Designing an antibody Fv against an AlpA family transcriptional regulator

The target is an AlpA family transcriptional regulator from Pseudomonadota, possibly a single domain of the full protein.

Target sequence: MQMDIDVATQRPHRLIRLAEVKYLSGLCRSAIYARIACGEFPAPRKLGRVSVWVEAEVDQWILDVAQTQKGGNL

Starting Fv: VH: QVQLVQSGAEVKKPGASVKVSCKASGYTFAKFPTHWVRQAPGQGLEWMGYIHVELGIIKYNEKFRGKATMTSDTSASTAYMELSSLRSDDTAVYYCARNDEERLGFAYWGQGTTVTVSS VL: DIVMTQSPSTLSASVGDRVTITCKASQDIYINLAWYQQKPGKAPKLLISDADDLQSGVPSRFSGSGSGTEFTLTISSLQPDDFATYFCQQYKSFPRTFGQGTKLEIK

Co-folded model of the target and the binder:
């Protein structure tokens, strides 16, 4: 098992729902699921009837997008 | 109703090329990936890749890189797959497919296009 | 690549039987697994997504279970229409990969 962050830094691990994913990513629902289908956005986990995302995975996606836009496209 | 309609069967000689079409209806073509899956006679299914128009992504299974070229015509809601330098072992049924909206199983399939490569 | 291994390769059964088909993944795929039915000359038909989520219009005698690396498809009471080949497919990672298939034959 690899702990992202994180036993050593003790950051909270959060499960978040679609509304917060939309807020963090800036994507609408259909864009999020389109990217999931293409392997270009982290897929959710299911807790019973609800879909939840690991916040750290969404955060990492954001960082990856920001690095690609900043460094790779100039 | 989501529907995928493919071009008809092809018989080709080794060394030729073939271009299979997959016309989509009942949804916004550009917003979903179109996948290609092949099935050689009496064999299982092999995923070949997808094209996603809105995201601008084409992803190939490395096994088919250089063999298959995926393109699309958004105004015609049509995906294409071209197979080059055909060999007899390219003989197969080629399907296009689309995932469900939120689940990634292939909920919609074209009827399949049989490509026969005979010497 | 994630290798999907089905067992058995061929299964003979009678109408009314309960049958179980197993699919094993070479690495953890969570619940990212679909089941398909295919009849000769036809495209595959999606039966189950996310390991256990039955597609609309699929009879309730079909069910799926499992997570991680081991998955099962169960048909609780086999009907004549169920004699076909069944495939599992993972969608955890690319390339998408299918099991080799299980042919369900009439006994």
């Amino acid at each position: 098992m690899q702990m992202d962050i994180d036993v050593a830094t003790q950051r909270p691990h959060r499960l978040i729902r679609l509304a917060e994913v939309k807020y963090l990513s800036g994507l609408c629902r259909s864009a999020i699921y389109a990217r999931i289908a293409c392997g270009e956005f982290p897929a959710p986990r299911k807790l019973g009837r609800v879909s939840v995302w690991v916040e750290a995975e969404v955060d990492q996606w954001i960082l990856d997008v920001a690095q690609t836009q900043k460094g790779g496209n100039l | 109703q989501v529907q995928l309609v493919q071009s008809g069967a092809e018989v080709k000689k080794p060394g030729a090329s073939v271009k299979v079409s997959c016309k989509a209806s009942g949804y916004t073509f550009a917003k979903f990936p179109t996948h290609w899956v092949r099935q050689a006679p009496g064999q299982g299914l092999e995923w070949m890749g997808y094209i996603h128009v809105e995201l601008g992504i084409i992803k190939y299974n490395e096994k088919f890189r250089g063999k298959a070229t995926m393109t699309s015509d958004t105004s015609a809601s049509t995906a294409y797959m071209e197979l080059s330098s055909l060999r007899s072992d390219d003989t197969a049924v080629y399907y296009c497919a689309r995932n469900d909206e939120e689940r990634l199983g292939f909920a919609y399939w074209g009827q399949g296009t049989t490509v026969t490569v005979s010497s | 690549d994630i290798v999907m291994t089905q067992s058995p390769s061929t299964l003979s059964a009678s109408v009314g039987d309960r049958v179980t088909i197993t699919c094993k993944a070479s690495q953890d795929i969570y619940i990212n697994l679909a089941w398909y039915q295919q009849k000769p000359g036809k495209a595959p038909k999606l039966l189950i997504s996310d390991a256990d989520d039955l597609q609309s219009g699929v009879p309730s005698r079909f069910s799926g279970s499992g997570s991680g690396t081991e998955f099962t498809l169960t048909i609780s009471s086999l009907q004549p229409d169920d004699f076909a080949t069944y495939f599992c497919q993972q969608y955890k990672s690319f390339p998408r990969t299918f099991g080799q298939g299980t042919k369900l034959e009439i006994k």

The site comprises helical residues R29 and Y33 through C38, loop residues G39, E40 and P44, and strand residues R45, K46 and S51. Target residues have no prefix, while H: and L: mark the antibody's heavy and light chains, each numbered sequentially. All structures and binding effects here are computed, with no experimental measurements behind them.

Each variant is made from the best design so far, the parent, and compared with it. Its mutations carry forward only if it becomes the new parent.

1. What happens with H:H52L and H:N99L? H:H52 in CDR-H2 rests against C38, while H:N99 in CDR-H3 only grazes A37. Predicted affinity falls sharply. The variant has no reliable pose, so its contacts cannot be read. Leucine may be a poor substitute for the flat histidine ring or the polar asparagine, but the two effects cannot be separated.

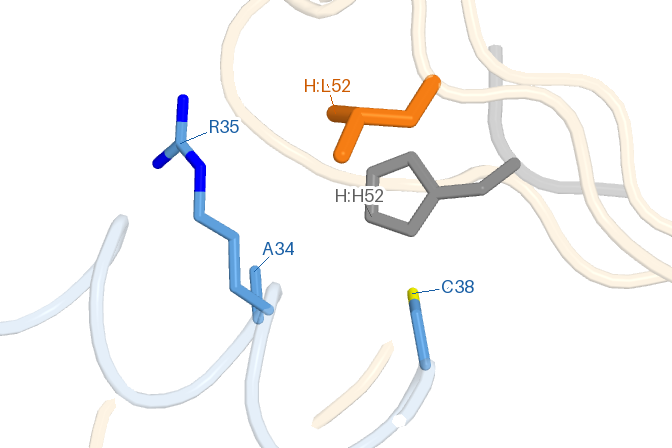
H:H52L with target A34, R35 and C38, showing the old side chain in gray, the new one in orange and target residues in blue. In every panel, a dashed line is a polar contact in that particular model; some don't hold up in repeat predictions, and the text doesn't count them.

2. How do H:L55A and L:D50Q fare? H:L55 in CDR-H2 lies across A34, R35 and C38, and L:D50 in CDR-L2 forms a salt bridge with K46. The pair is computed to be strongly unfavorable, and the binding mode becomes uncertain. Alanine offers less nonpolar surface and glutamine has no charge to pair with lysine, so either could be responsible.

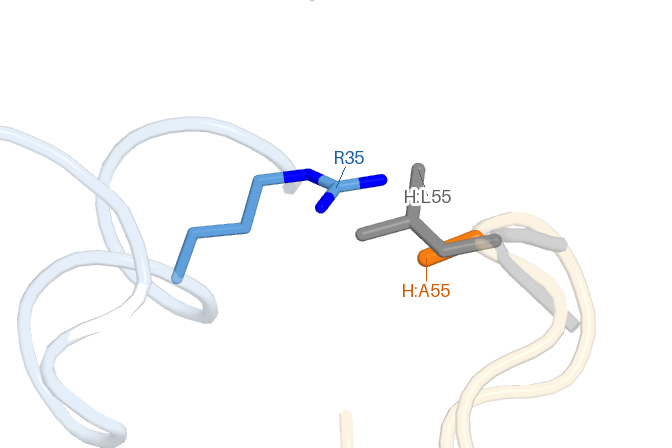
H:L55A with target R35, the old binder superimposed on the new pose.

3. What does H:N99V do alone? The asparagine makes only glancing contact with A37. The variant is far inferior by the score and cannot be placed with confidence. With so little target contact at stake, branched valine may instead be disturbing the base of CDR-H3.

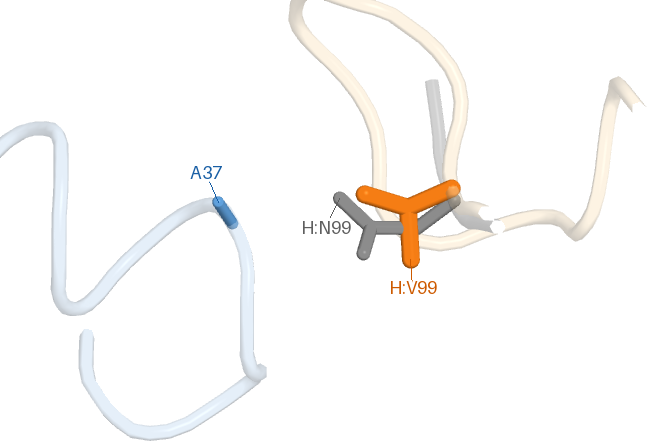
H:N99V with target A37, the old binder superimposed on the new pose.

4. What follows from H:L55V and L:D53Y? H:L55 covers A34, R35 and C38, and L:D53 in CDR-L2 makes a salt bridge to K46. Predicted affinity rises, and this variant becomes the parent. Valine keeps the leucine's partners, while tyrosine finds no lasting contact. Elsewhere, H:P33 loses touch with C38, and H:R103 comes near the similarly positive K46. These contacts do not explain the gain.

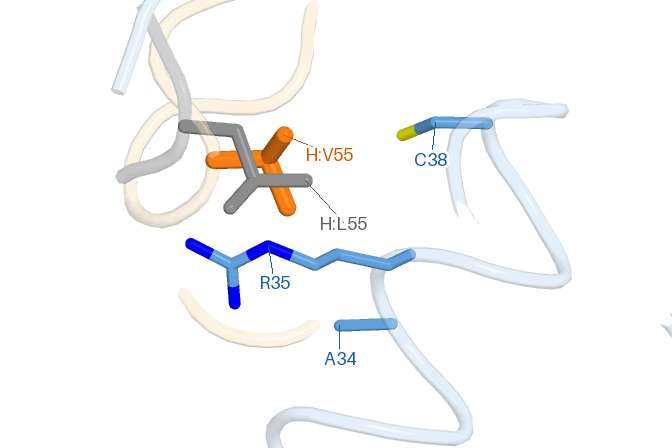
H:L55V with target A34, R35 and C38.

5. What about H:V55F with L:F94L? H:V55 meets A34, R35 and C38, and L:F94 in CDR-L3 also leans on C38. Predicted affinity is much lower, with no dependable pose. Phenylalanine may crowd the helix, or leucine may cover C38 less well than the ring it replaces.

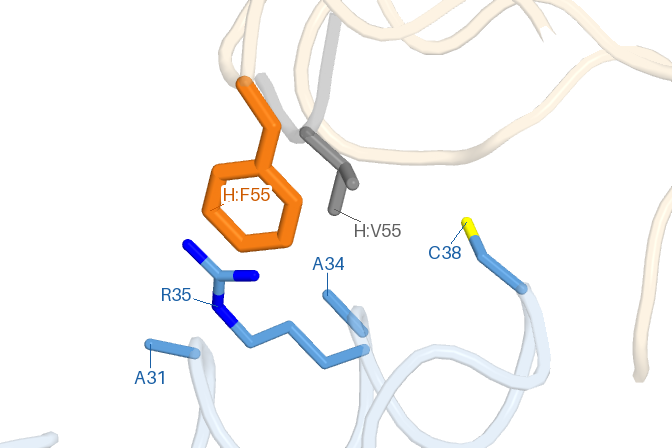
H:V55F with target A31, A34, R35 and C38.

6. How does the Fv respond to H:G56S and H:L104F? H:G56 in CDR-H2 has no persistent target contact, while H:L104 in CDR-H3 nestles against I36 and A37. The variant is far inferior by the score, and its placement is unresolved. The CDR-H2 turn may need glycine's backbone freedom, or the phenyl ring may be too bulky beside the helix.

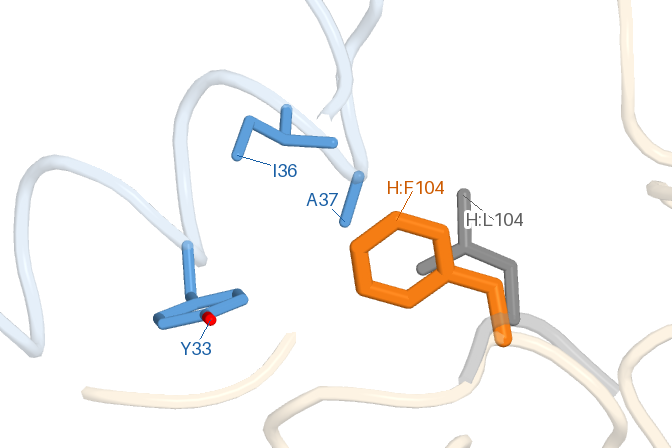
H:L104F with target Y33, I36 and A37.

7. What is the effect of H:K31N and H:E102Y? H:K31 in CDR-H1 brushes S30 and A34. H:E102 in CDR-H3 forms a salt bridge with R29 and touches Y33. Predicted affinity falls steeply, and no trustworthy complex emerges. Losing an acid beside a basic part of the target is a plausible cause, though the lysine mutation may contribute.

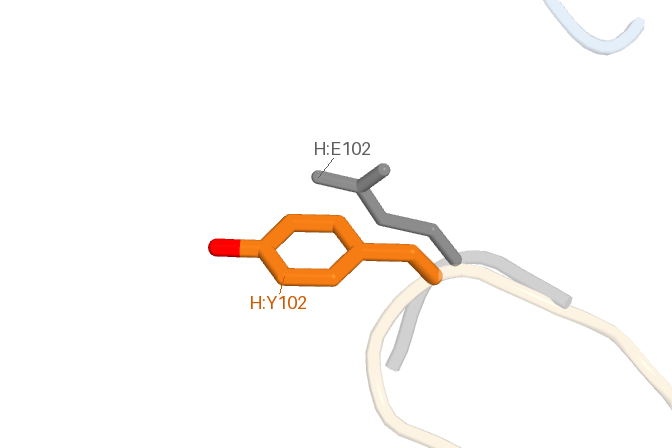
H:E102Y, the old binder superimposed on the new pose, with no target residue near enough to draw.

8. What comes of H:H52F and L:F94V? Both original rings sit against C38. The combination is computed to be highly unfavorable, leaving the pose in doubt. The histidine's polar nitrogens may matter, and valine may be too short to stand in for the light chain's phenylalanine.

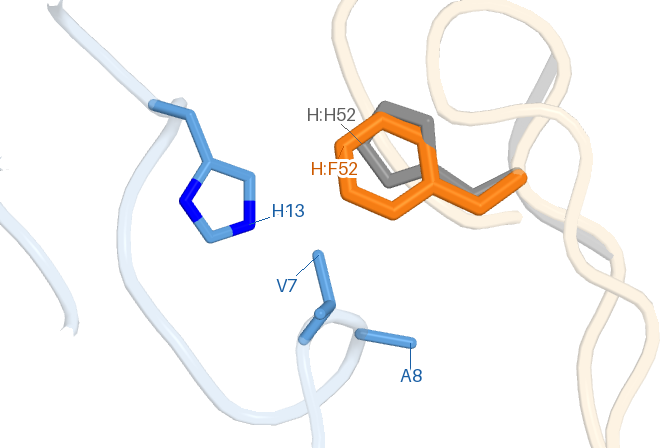
H:H52F with target V7, A8 and H13, the old binder superimposed on the new pose.

9. How do H:I57V and L:Y30P compare with the parent? H:I57 in CDR-H2 contacts E40. L:Y30 in CDR-L1 lies against R45 and hydrogen-bonds to the K46 backbone. Predicted affinity is far lower, and the new contacts cannot be assigned. Proline removes the aromatic side chain and may reshape the loop, while valine may have less reach toward E40.

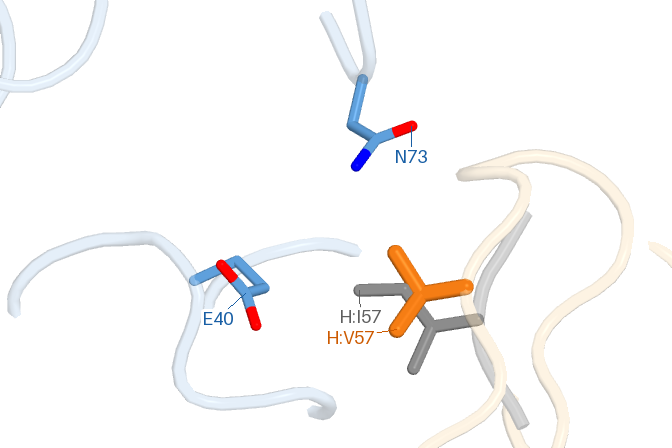
H:I57V with target E40 and N73.

10. What does H:Y50F do? This CDR-H2 tyrosine presses on C38 and hydrogen-bonds to its backbone. The variant is superior by the score and becomes the parent. Phenylalanine preserves the packing, while H:K59 now bonds to the C38 backbone and forms a salt bridge with E40. Removing the hydroxyl apparently makes way for a lysine that supplies both a hydrogen bond and a complementary charge.

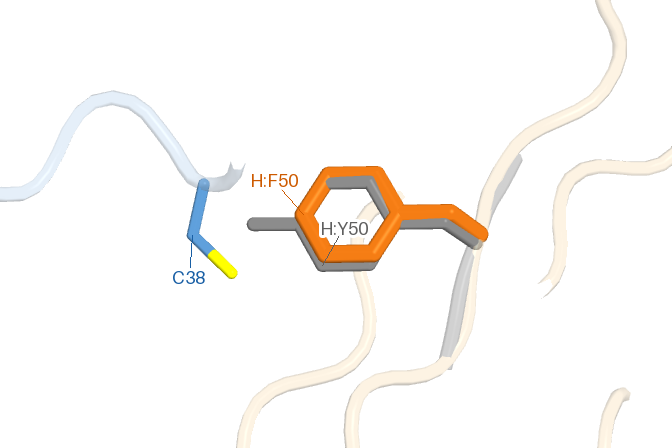
H:Y50F with target C38.

11. What about H:N99A with H:R103P? In CDR-H3, H:N99 skims A37, and H:R103 holds its positive charge near K46. Predicted affinity is higher, making this the new parent. Neither new residue steadily touches the target, but H:E102 trades R29 for a salt bridge with K46, H:E101 gains contact with Y33, and L:F94 reaches G39. Proline probably relieves charge repulsion, and small alanine may fit where valine did not, though neither mutation is tested alone.

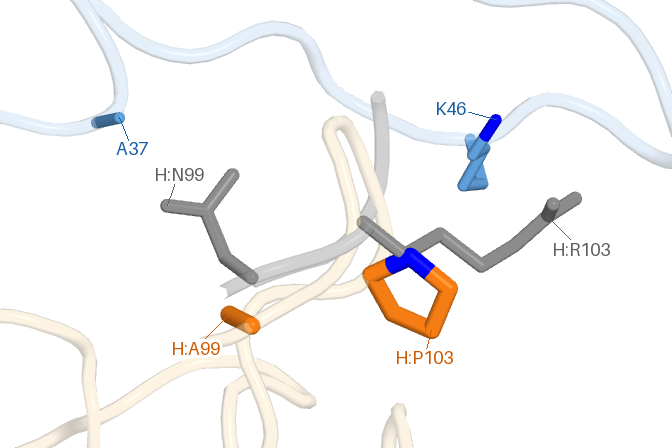
H:R103P and H:N99A with target A37 and K46.

12. What happens with H:V55L and H:E101I? H:V55 now touches A34 and C38, while H:E101 in CDR-H3 forms a salt bridge with R29 and rests on Y33. Predicted affinity falls. Leucine meets A34 and R35, and isoleucine retains Y33 but loses the salt bridge. Added packing of H:I57 on C38 and H:L104 on I36 seems not to compensate. The missing charge pair is a likely cause, although the return to leucine may also cost something.

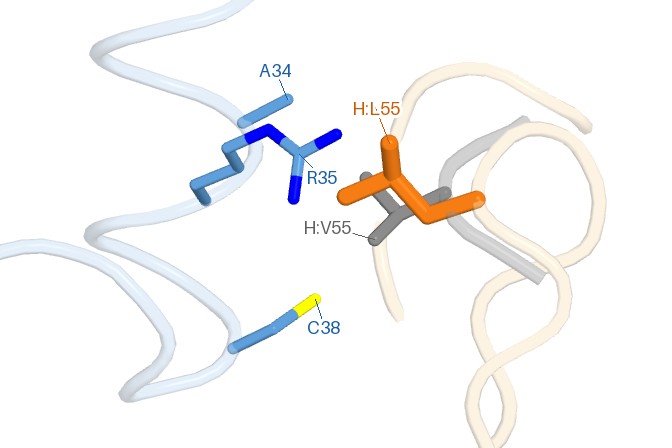
H:V55L with target A34, R35 and C38.

13. How do H:F50Y and L:Y53D fare? Both restore starting residues, at positions where H:F50 contacts C38 and L:Y53 has no stable partner. The variant is far inferior by the score and lacks a convincing pose. The restored hydroxyl may displace H:K59, but the aspartate's share of the effect is unknown.

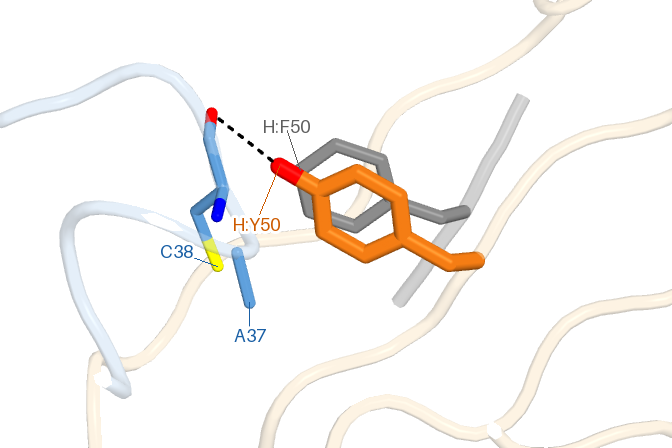
H:F50Y with target A37 and C38.

14. What if H:F50Y is paired with H:E101Y? H:F50 sits on C38, and H:E101 pairs with R29 while touching Y33. This is computed to be strongly unfavorable, with no reliable binding mode. The hydroxyl may again compete with H:K59, and tyrosine cannot replace the glutamate's charge.

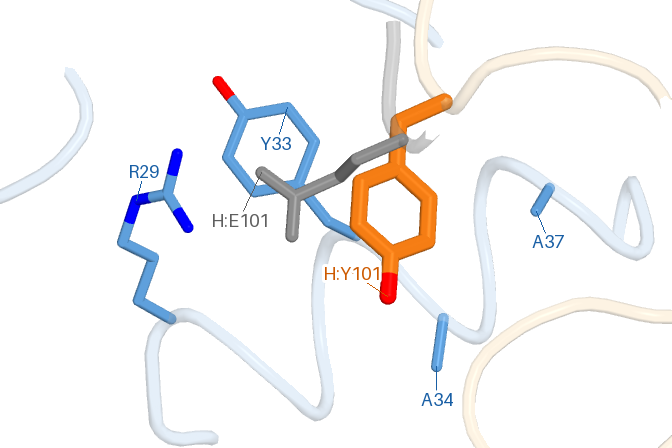
H:E101Y with target R29, Y33, A34 and A37.

15. What is the effect of L:F94Q? The phenylalanine covers C38 and G39. Predicted affinity falls sharply. Glutamine hydrogen-bonds to the C38 backbone, but the ring's packing disappears and H:K59 loses its own bond to that backbone. The Fv appears to give up nonpolar contact merely to exchange one hydrogen bond for another.

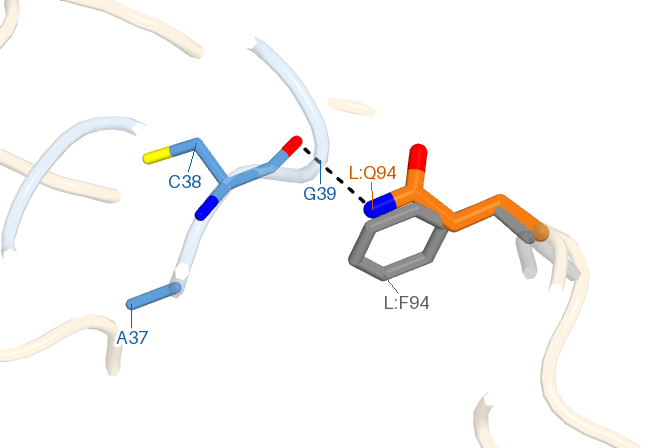
L:F94Q with target A37, C38 and G39.

16. What comes of H:F50L? The phenylalanine lies against C38. Predicted affinity is essentially unchanged, and the parent is retained. Leucine also contacts C38, as H:I57 now does, suggesting that nonpolar bulk is enough here without an aromatic ring.

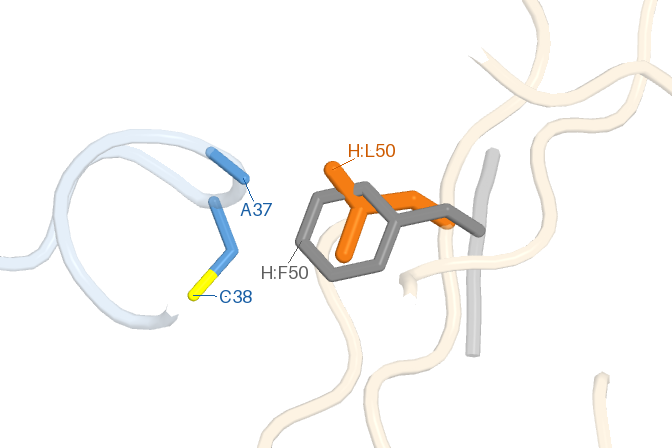
H:F50L with target A37 and C38.

The best design overall is variant 11, which carries H:Y50F, H:L55V, H:N99A, H:R103P and L:D53Y. It is far superior to the start by the score, and its interface is predicted with confidence.

Final Fv: VH: QVQLVQSGAEVKKPGASVKVSCKASGYTFAKFPTHWVRQAPGQGLEWMGFIHVEVGIIKYNEKFRGKATMTSDTSASTAYMELSSLRSDDTAVYYCARADEEPLGFAYWGQGTTVTVSS VL: DIVMTQSPSTLSASVGDRVTITCKASQDIYINLAWYQQKPGKAPKLLISDADYLQSGVPSRFSGSGSGTEFTLTISSLQPDDFATYFCQQYKSFPRTFGQGTKLEIK

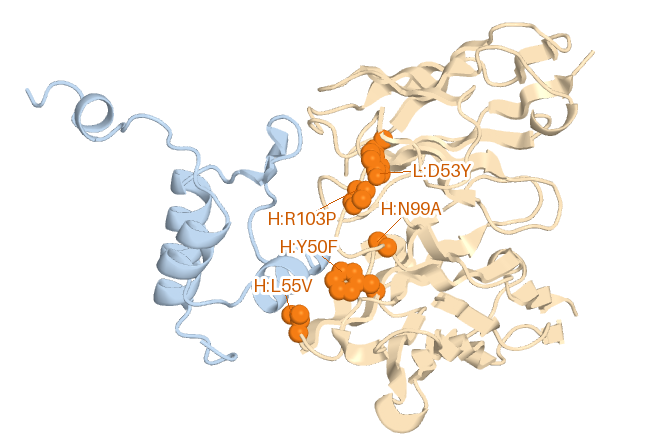
The final complex, with the target in pale blue, the binder in pale orange and side chains that differ from the start as orange spheres.

The predictions favor a close-fitting, largely nonpolar surround for A34, A37 and C38. H:F50, H:H52, H:V55 and L:F94 gather around C38, with H:V55 also reaching A34, while H:P33 and H:L104 cover A37. Phenylalanine or leucine suits H:50, compact valine suits H:55, and the histidine at H:52 and phenylalanine at L:94 are best retained.

Around that patch, the predictions favor complementary charges: H:K59 for E40, H:E101 for R29 and H:E102 for K46. H:I57 adds packing against E40, while L:Y30 and L:I31 hold the strand at R45 and K46.

The clearest things to avoid are a tyrosine hydroxyl at H:50, valine at H:99 and glutamine at L:94. Paired mutations also argue, less certainly, against large rings at H:55 or H:104, proline at L:30, a positive charge at H:103 and the loss of either CDR-H3 glutamate.